# Substitutions in a minibinder against a YwpF-like protein

The target is a YwpF-like protein.

Target sequence: MKTFKLISLQIVDGTDLIDIELDDGLIINKEDEKNTWLLEAYTDKSYYEFFQKLADQNKEVLVQAVITKKENDPAAFETAVHSVKQLETKMSVLLQGTLKRTKKDYAELLLGSLLQSGLSGDELLNEFKEKMQSRPKIPASKKL

Starting binder sequence: GLELLALTDAEARLRIRVDGHEIDVTVPLDEPLRDDDTLSVYRVVVPDPDPANAGKIVPLSLFIDYKGRRVIVRIKGQTLVARFDANGNPLN

Backbone model:
Amino acid sequence: MKTFKLISLQIVDGTDLIDIELDDGLIINKEDEKNTWLLEAYTDKSYYEFFQKLADQNKEVLVQAVITKKENDPAAFETAVHSVKQLETKMSVLLQGTLKRTKKDYAELLLGSLLQSGLSGDELLNEFKEKMQSRPKIPASKKL
Amino acid sequence: GLELLALTDAEARLRIRVDGHEIDVTVPLDEPLRDDDTLSVYRVVVPDPDPANAGKIVPLSLFIDYKGRRVIVRIKGQTLVARFDANGNPLN
């Protein structure tokens, strides 16, 4: 089992990205036969209804996460909400799932973000090529 | 540093040293974020060990790795580890 700091967490909603503002976060690779990953986020309790609704629906939750250092490439996970706990003014959510190895999800989100910023033609192509190499965290496009 | 003082079905008792300050905490094991026979996960709040921050609380994550026979604590940005034997008794 390996543990890492969760630097940033974004929920994927179609082509939109929703930032989850973290007070603290942790990622665990269980290194088990099922390749299980756990993502724990400690946040303001204002996120409680959002995560509880996802838990109640038993829906898959696609996320983009930056691990260990803010400069690292975002990683994509396919998860579900395992549990949600309120702690006075704060809350904790535990996501359980698997790491996605394809860059297709990132590429689609990046393209959507660049189009929303107003880029087209050669500017869009050049910026897409550059950012597919550097793979920065994509800015949030939707708020809760 | 981390010292595991006791591990039972009901609680984990921990001695935590962070930034030159020490605190003993008891983590109740009745409301896990995750609990099975391989890994249990708990999130609680505890008093900040630093006397300069008296009255403030900090988050603590507790992981019980039953396969690896270790307790892992995340607190104030640090990861601390203590071990136990096959019967759940703390090891130094």
């Amino acid at each position: 089992m390996k543990t890492f700091k969760l630097i940033s967490l974004q929920i994927v909603d179609g082509t939109d990205l929703i930032d989850i503002e973290l007070d603290d976060g942790l990622i665990i690779n269980k290194e088990d036969e099922k390749n299980t990953w756990l993502l724990e986020a400690y946040t303001d309790k204002s996120y409680y209804e959002f995560f509880q609704k996802l838990a109640d629906q038993n829906k898959e939750v696609l996320v983009q996460a930056v691990i260990t250092k803010k400069e690292n490439d975002p990683a994509a996970f396919e998860t579900a909400v395992h549990s949600v706990k309120q702690l006075e003014t704060k809350m904790s959510v535990l996501l359980q799932g698997t790491l996605k190895r394809t860059k297709k999800d990132y590429a689609e989100l990046l393209l959507g973000s660049l189009l929303q910023s107003g880029l087209s033609g050669d500017e869009l192509l050049n910026e897409f090529k550059e950012k597919m190499q550097s793979r920065p965290k994509i800015p949030a496009s939707k708020k809760l | 540093g981390l010292e595991l003082l006791a591990l039972t079905d009901a609680e984990a008792r921990l001695r935590i040293r962070v930034d030159g300050h020490e605190i003993d905490v008891t983590v109740p094991l009745d409301e896990p974020l995750r609990d099975d026979d391989t890994l249990s996960v708990y999130r609680v709040v505890v008093p900040d060990p630093d006397p300069a921050n008296a009255g403030k609380i900090v988050p603590l994550s507790l992981f019980i790795d039953y396969k690896g026979r270790r307790v892992i604590v995340r607190i104030k940005g640090q990861t601390l580890v203590a071990r136990f034997d096959a019967n759940g008794n703390p090891l130094n």

Every structure and every effect on binding described here comes from computation rather than experiment.

## R70D

The first design replaces R70, on strand 7 of the starting binder, with aspartate, and predicted affinity is essentially unchanged. The arginine hydrogen-bonds to the backbone of target M1, whereas the aspartate finds no lasting partner. Binder R74 meanwhile gains a hydrogen bond to the backbone of target G25. The bond to M1 seems dispensable, and the starting binder remains the template, the best design so far.

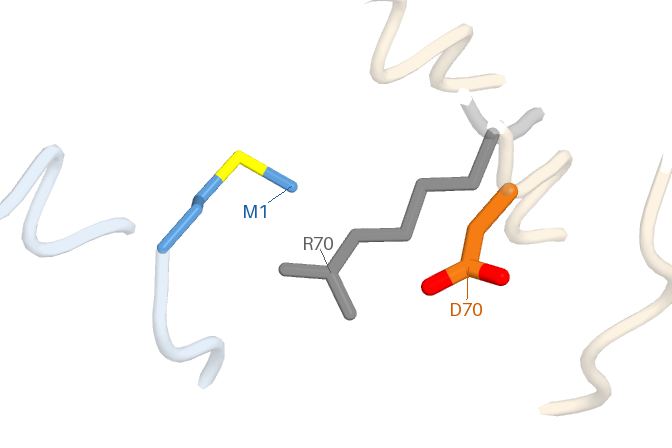
R70D beside target M1, with the old side chain in gray, the new one in orange and the target in blue. Only one of the repeated predictions is pictured each time, with dashes for its possible hydrogen bonds; the description keeps to bonds found in a majority of the models.

## R43L

Leucine in place of R43, on binder strand 5, decreases predicted affinity. The arginine forms salt bridges with target D24 and E40, lies against Y42, L87 and S92, and makes a backbone hydrogen bond to K85. Leucine cannot form those salt bridges, but this design cannot be placed reliably on the target, so any structural explanation is tentative. The template keeps R43.

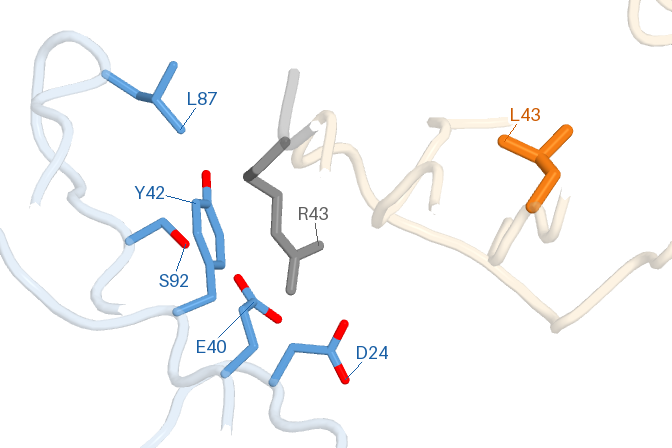
R43L laid onto the template's pose, with target D24, E40, Y42, L87 and S92.

## R34Y

With tyrosine replacing R34 on binder strand 4, predicted affinity increases sharply. The arginine rests on target L38, H82 and L94 and hydrogen-bonds to Q96, but brings its positive charge close to target K30. Tyrosine keeps that packing, gives up the bond to Q96, and both touches and hydrogen-bonds to K30. The lysine also trades its hydrogen bond with binder T38 for a salt bridge with binder D36. The gain plausibly comes from turning a repulsive neighbourhood around K30 into an attractive one. This design becomes the template.

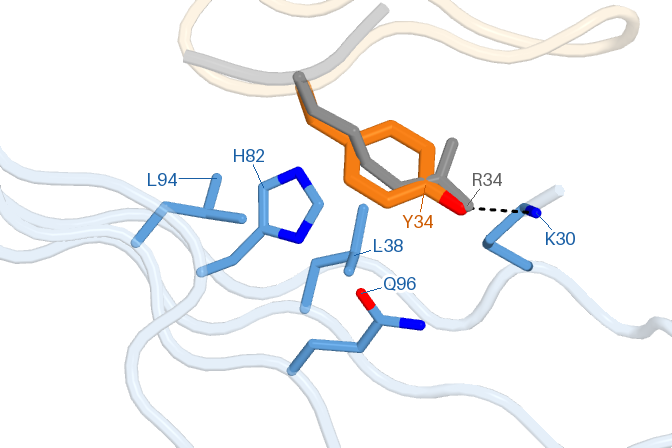
R34Y among target K30, L38, H82, L94 and Q96.

## Y34G

Changing the same binder position to glycine causes a large decrease in predicted affinity. The ring's contacts with target K30 and L38 disappear, and glycine only grazes H82 and L94. It probably leaves this partly hydrophobic patch uncovered, and its flexibility may also loosen the strand. Y34 stays.

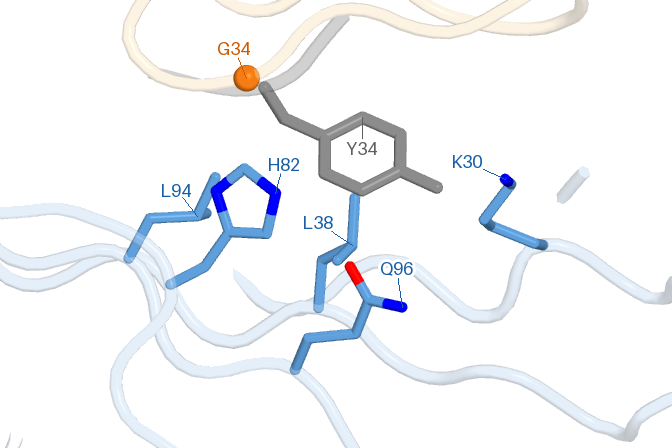
Y34G with target K30, L38, H82, L94 and Q96.

## L33S

Next door on binder strand 4, L33 becomes serine, and predicted affinity decreases. Leucine sits against target E40, K85, S92 and L94 while its backbone hydrogen-bonds to S83. Serine makes only a backbone hydrogen bond, now to target H82. Binder R43 also rearranges, exchanging its salt bridges for hydrogen bonds to target S83 and S92. A small polar side chain appears unable to fill the leucine's space, and the substitution is dropped.

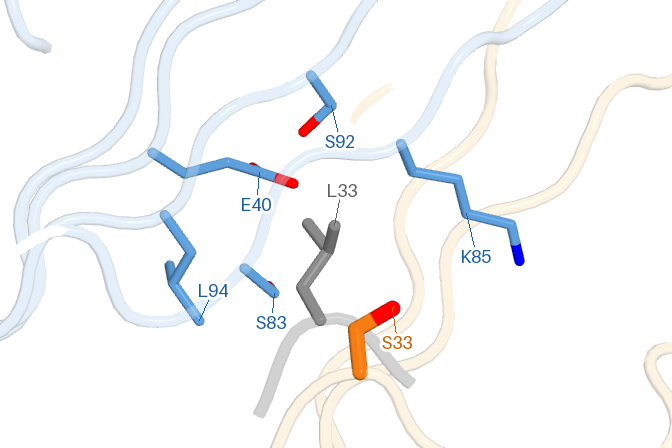
L33S against target E40, S83, K85, S92 and L94.

## P59V

Valine at P59, on binder strand 6, decreases predicted affinity steeply. Proline and valine both lie against target Y42, so the contacts do not explain the loss. The template retains proline.

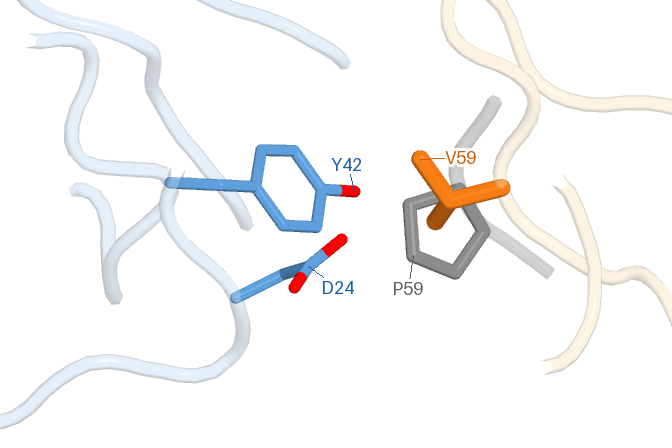
P59V near target D24 and Y42.

## R43D

Reversing the charge of binder R43 with aspartate leaves predicted affinity about where it was. The salt bridges to target D24 and E40 go, and the new carboxylate sits close to the like charge of E40. Aspartate nevertheless keeps the packing with target Y42 and S92 and the backbone bond to K85, and adds a hydrogen bond to S92. Nearby, binder L33 shifts its contacts and binder V41 reaches target L94. These adjustments may offset the lost charge pairing, but with no net gain the template keeps R43.

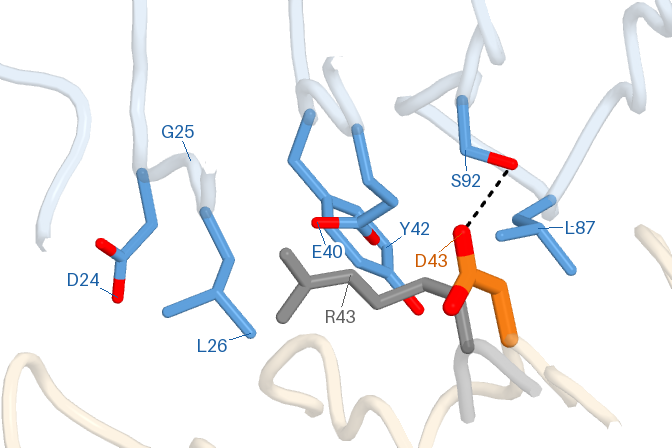
R43D with target residues including D24, E40, Y42 and S92.

## L33A

When binder L33 is shortened to alanine, predicted affinity decreases greatly. The backbone hydrogen bond to target S83 survives, but the side-chain contacts with E40, K85, S92 and L94 all vanish. Taken with the serine design, this suggests that the position needs leucine's nonpolar bulk and that a backbone bond alone is insufficient. L33 is retained.

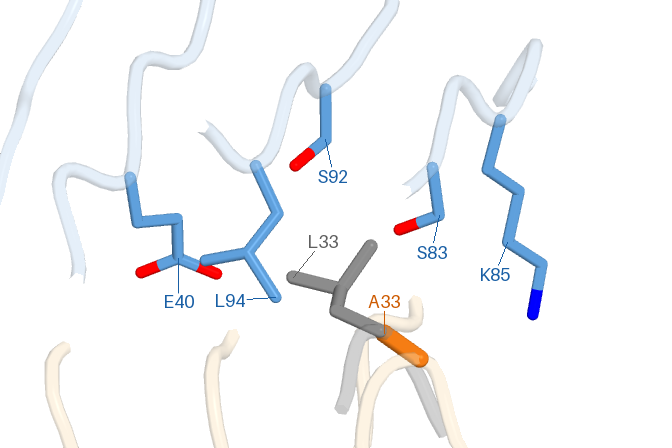
L33A beside target E40, S83, K85, S92 and L94.

## D36L

Substituting leucine for D36 on binder strand 4 brings a large decrease in predicted affinity. The aspartate's salt bridge with target K30 gives way to a hydrophobic contact with target L38, and the binder settles in a different position. Binder L33 loses target E40 and L94, and its backbone bond moves from target S83 to K85. The salt bridge may therefore help hold this strand in register. The template keeps D36.

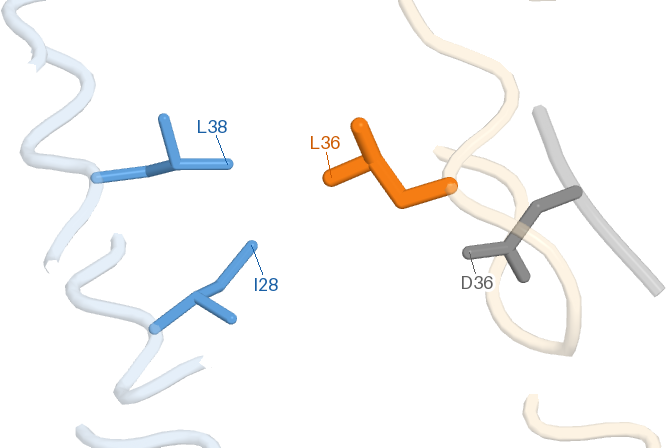
D36L with target I28 and L38, the old binder laid onto the new pose.

## R70V

Valine at binder position 70 makes no appreciable difference to predicted affinity. Like aspartate, it loses the arginine's hydrogen bond to the backbone of target M1 and makes no persistent contact of its own. Two such different replacements behaving alike implies that this position contributes little. The template is unchanged.

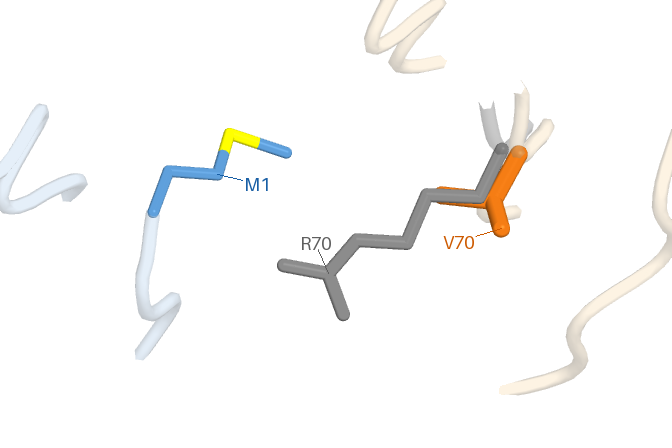
R70V next to target M1.

## V45Y

On binder strand 5, V45 becomes tyrosine, and predicted affinity decreases sharply. Valine only brushes target Y42, whereas tyrosine hydrogen-bonds to it and lies against Y42, L87 and K90. Elsewhere, however, binder L33 loses target L94 and binder R43 no longer packs against target D24. The large ring may win its local contacts at the expense of the neighbouring fit. It is not carried forward.

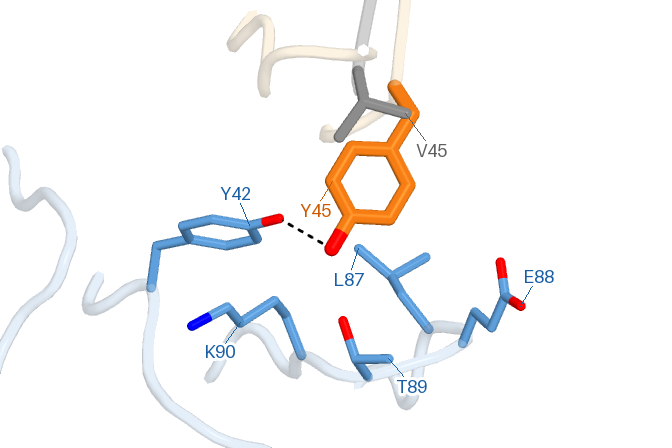
V45Y with target Y42 and loop residues L87 to K90.

## V45A

Predicted affinity decreases when alanine replaces binder V45. Even the valine's light touch on target Y42 is lost, and nothing takes its place. Alanine also favors strands less than valine does, which could add to the cost. The template stays as it is.

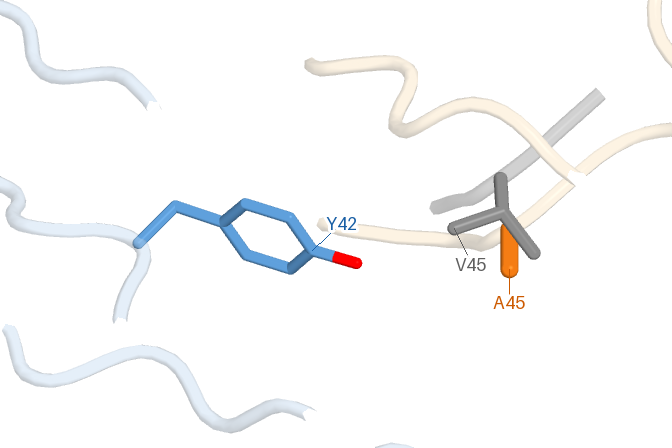
V45A beside target Y42.

## V45E

Glutamate in place of binder V45 increases predicted affinity. Where valine hardly reaches the target, glutamate hydrogen-bonds to target Y42 and T89 and to the backbone of E88, T89 and K90, while resting against Y42, L87 and T89. Binder E31 also gains a backbone hydrogen bond to target K85. A carboxylate is well suited to accepting hydrogen bonds from a loop's backbone amides, which is the likely source of the gain. This design is the new template.

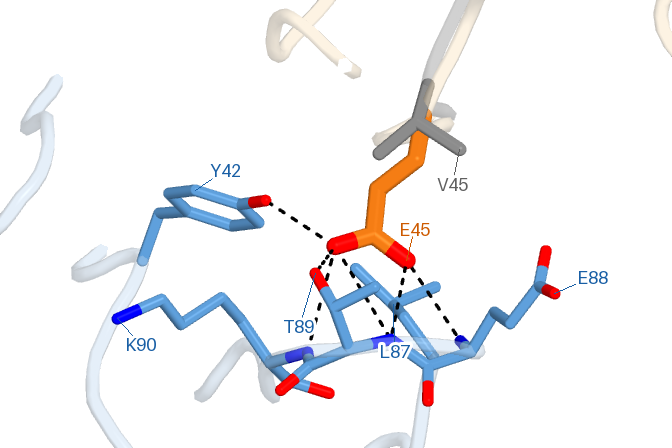
V45E with target Y42, L87, E88, T89 and K90.

## E45K

Switching binder E45 to lysine decreases predicted affinity by a wide margin. Lysine forms a salt bridge with target E88 and touches L87, but forfeits the hydrogen bonds to target Y42 and the loop. The backbone bond from binder E31 to target K85 goes too. Although the loop carries an acidic residue, it seems to favor a hydrogen-bond acceptor over a complementary charge. E45 stays.

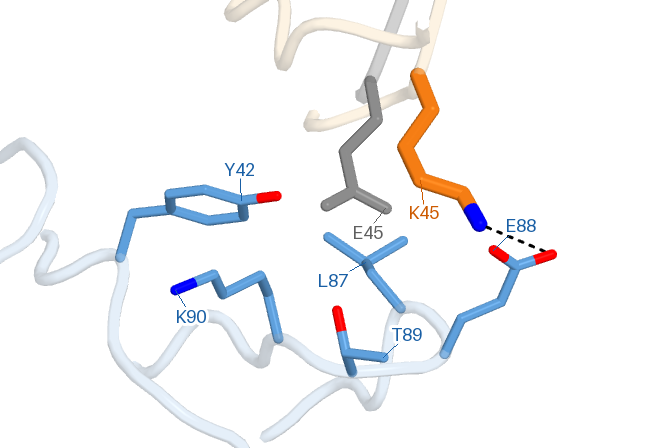
E45K facing target Y42 and loop residues L87 to K90.

## F63V

On binder strand 6, F63 is replaced by valine, and predicted affinity increases. Phenylalanine touches target T3, L26 and I28, while valine touches only I28. New contacts appear elsewhere, between binder V41 and target L94, binder P59 and target D24, and binder R74 and the backbone of target T3. The smaller, strand-favoring residue may let the surrounding surfaces settle together more closely. V63 joins the template.

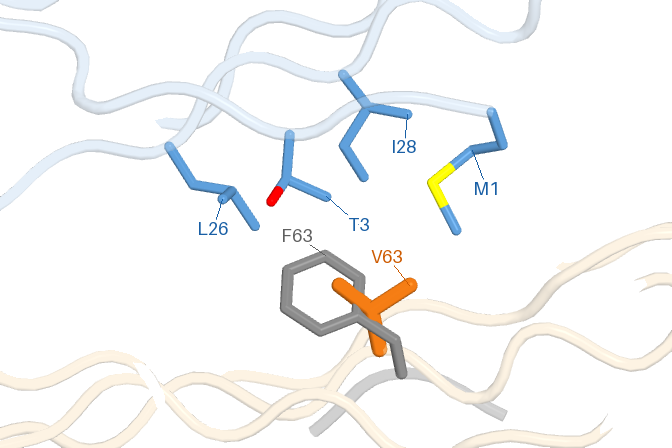
F63V near target M1, T3, L26 and I28.

## Y34R

Returning binder Y34 to arginine leaves predicted affinity roughly level. Arginine again sits near the like charge of target K30, touches L38 and H82 and hydrogen-bonds to Q96, without the tyrosine's bond to K30 or its contact with L94. Binder T38 regains its hydrogen bond to target K30, and binder L39 meets target L38.

The opposite substitution had a large effect in the starting binder, so the tyrosine's advantage seems to depend on context. The template now carries V45E/F63V, and no design separates their influence on this position. Y34 is kept.

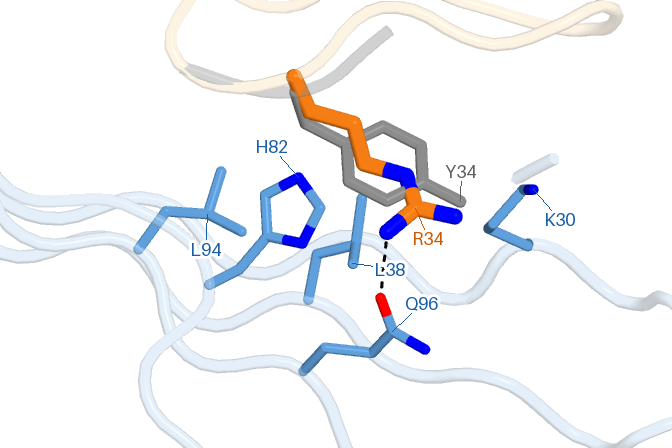
Y34R among target K30, L38, H82, L94 and Q96.

## R43Y

A tyrosine at binder position 43 decreases predicted affinity. It preserves the arginine's packing against target Y42 and S92 and makes a backbone hydrogen bond to K85, but loses the salt bridges to D24 and E40. Binder E31 and R74 also lose hydrogen bonds to target K85 and the T3 backbone, respectively. Since aspartate is tolerated here and leucine is not, the site may need a side chain that makes polar bonds of its own, which this tyrosine does not. The template retains R43.

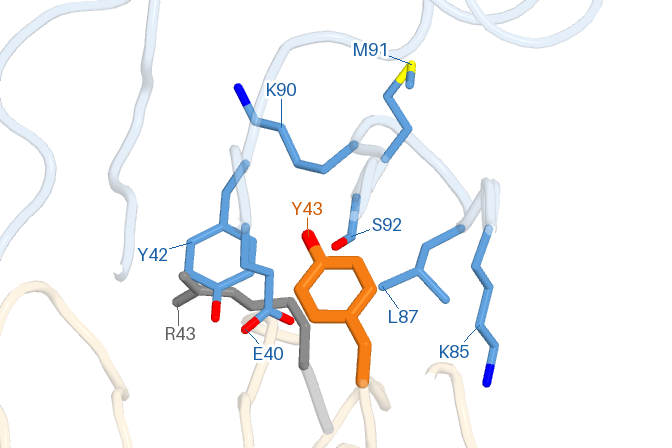
R43Y with target residues including E40, Y42, K85 and S92.

## P59A

Predicted affinity holds steady when binder P59 becomes alanine. Alanine keeps the contact with target Y42 and loses the one with D24, while binder R43 picks up target L87. The proline ring thus appears unnecessary. Valine's branched shape may have been the trouble earlier, although it was tested on a different template. P59 remains.

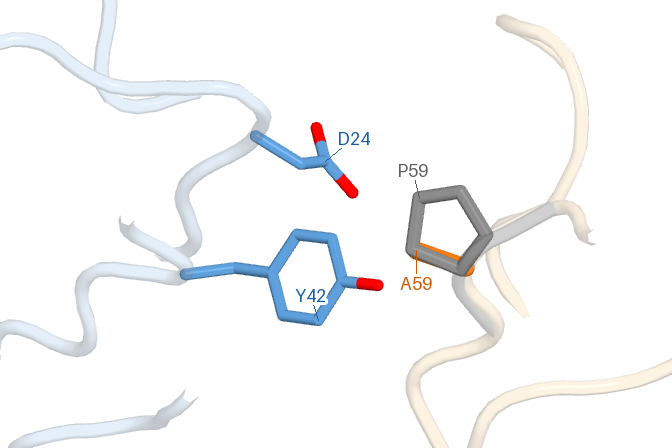
P59A beside target D24 and Y42.

## R74P

Proline replaces R74 on binder strand 7, with no real change in predicted affinity. Arginine hydrogen-bonds to the side chain and backbone of target T3 and lies along T3, F4 and L26, whereas proline merely skims L26. Binder L39 and R43 gain contacts with target M1 and L87, respectively, and binder P59 loses target D24. Either the gains compensate or the arginine's contacts are worth little. The substitution is not adopted.

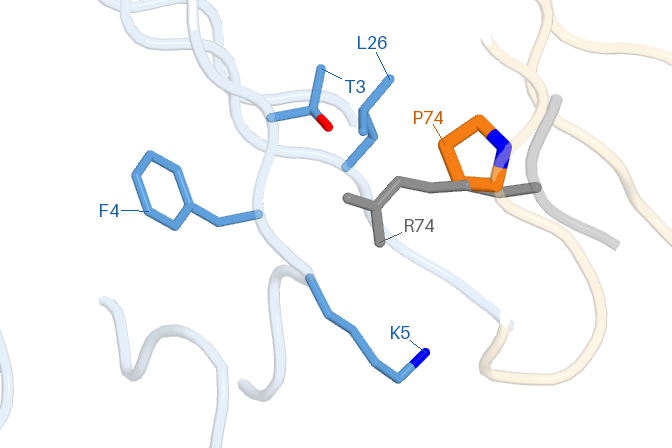
R74P with target T3, F4, K5 and L26.

## R34Y/V45E/F63V

The best design overall carries R34Y/V45E/F63V. Its predicted affinity is greatly increased over that of the starting binder, and its interface is modelled with confidence.

Final binder sequence: GLELLALTDAEARLRIRVDGHEIDVTVPLDEPLYDDDTLSVYRVEVPDPDPANAGKIVPLSLVIDYKGRRVIVRIKGQTLVARFDANGNPLN

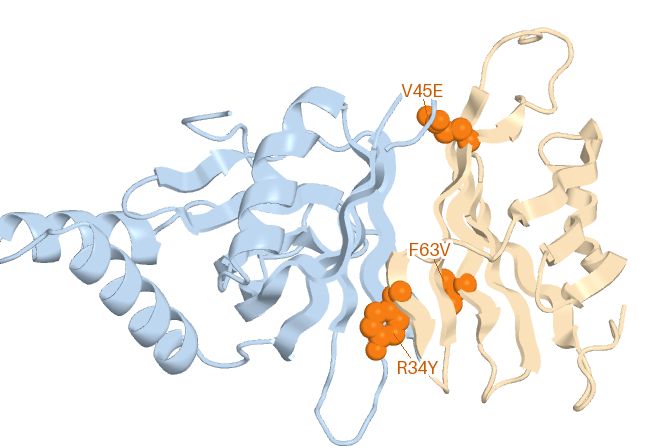
The whole final complex, with the target in pale blue, the binder in pale orange and the R34Y/V45E/F63V side chains as orange spheres.

## What the predictions favor against this target

Binder strands 4 and 5 appear to carry the interface. On strand 4, the predictions favor a leucine-sized hydrophobic residue at position 33, against target E40, K85, S92 and L94. Position 34 needs enough side chain to cover target L38 and H82, with tyrosine far ahead of arginine in one background and level with it in another. At position 36 they favor an aspartate paired with target K30.

On strand 5, the preferred residue at position 45 is glutamate, bonding to target Y42 and the backbone of the loop from E88 to K90. Position 43 does best with a side chain that makes polar bonds, either arginine to target D24 and E40 or aspartate to target S92. Compact residues suit strand 6, with proline or alanine at 59 against target Y42 and valine at 63 against target I28. Binder positions 70 and 74 tolerate the substitutions tried.

The changes to avoid in the binder are shrinking position 33, glycine at 34, leucine at 36, leucine or tyrosine at 43, alanine, tyrosine or lysine at 45, and valine at 59. Extra contact at a single position is a poor guide by itself: the aromatic rings at 45 and 63 each touch more of the target than valine does, yet both give lower predicted affinity.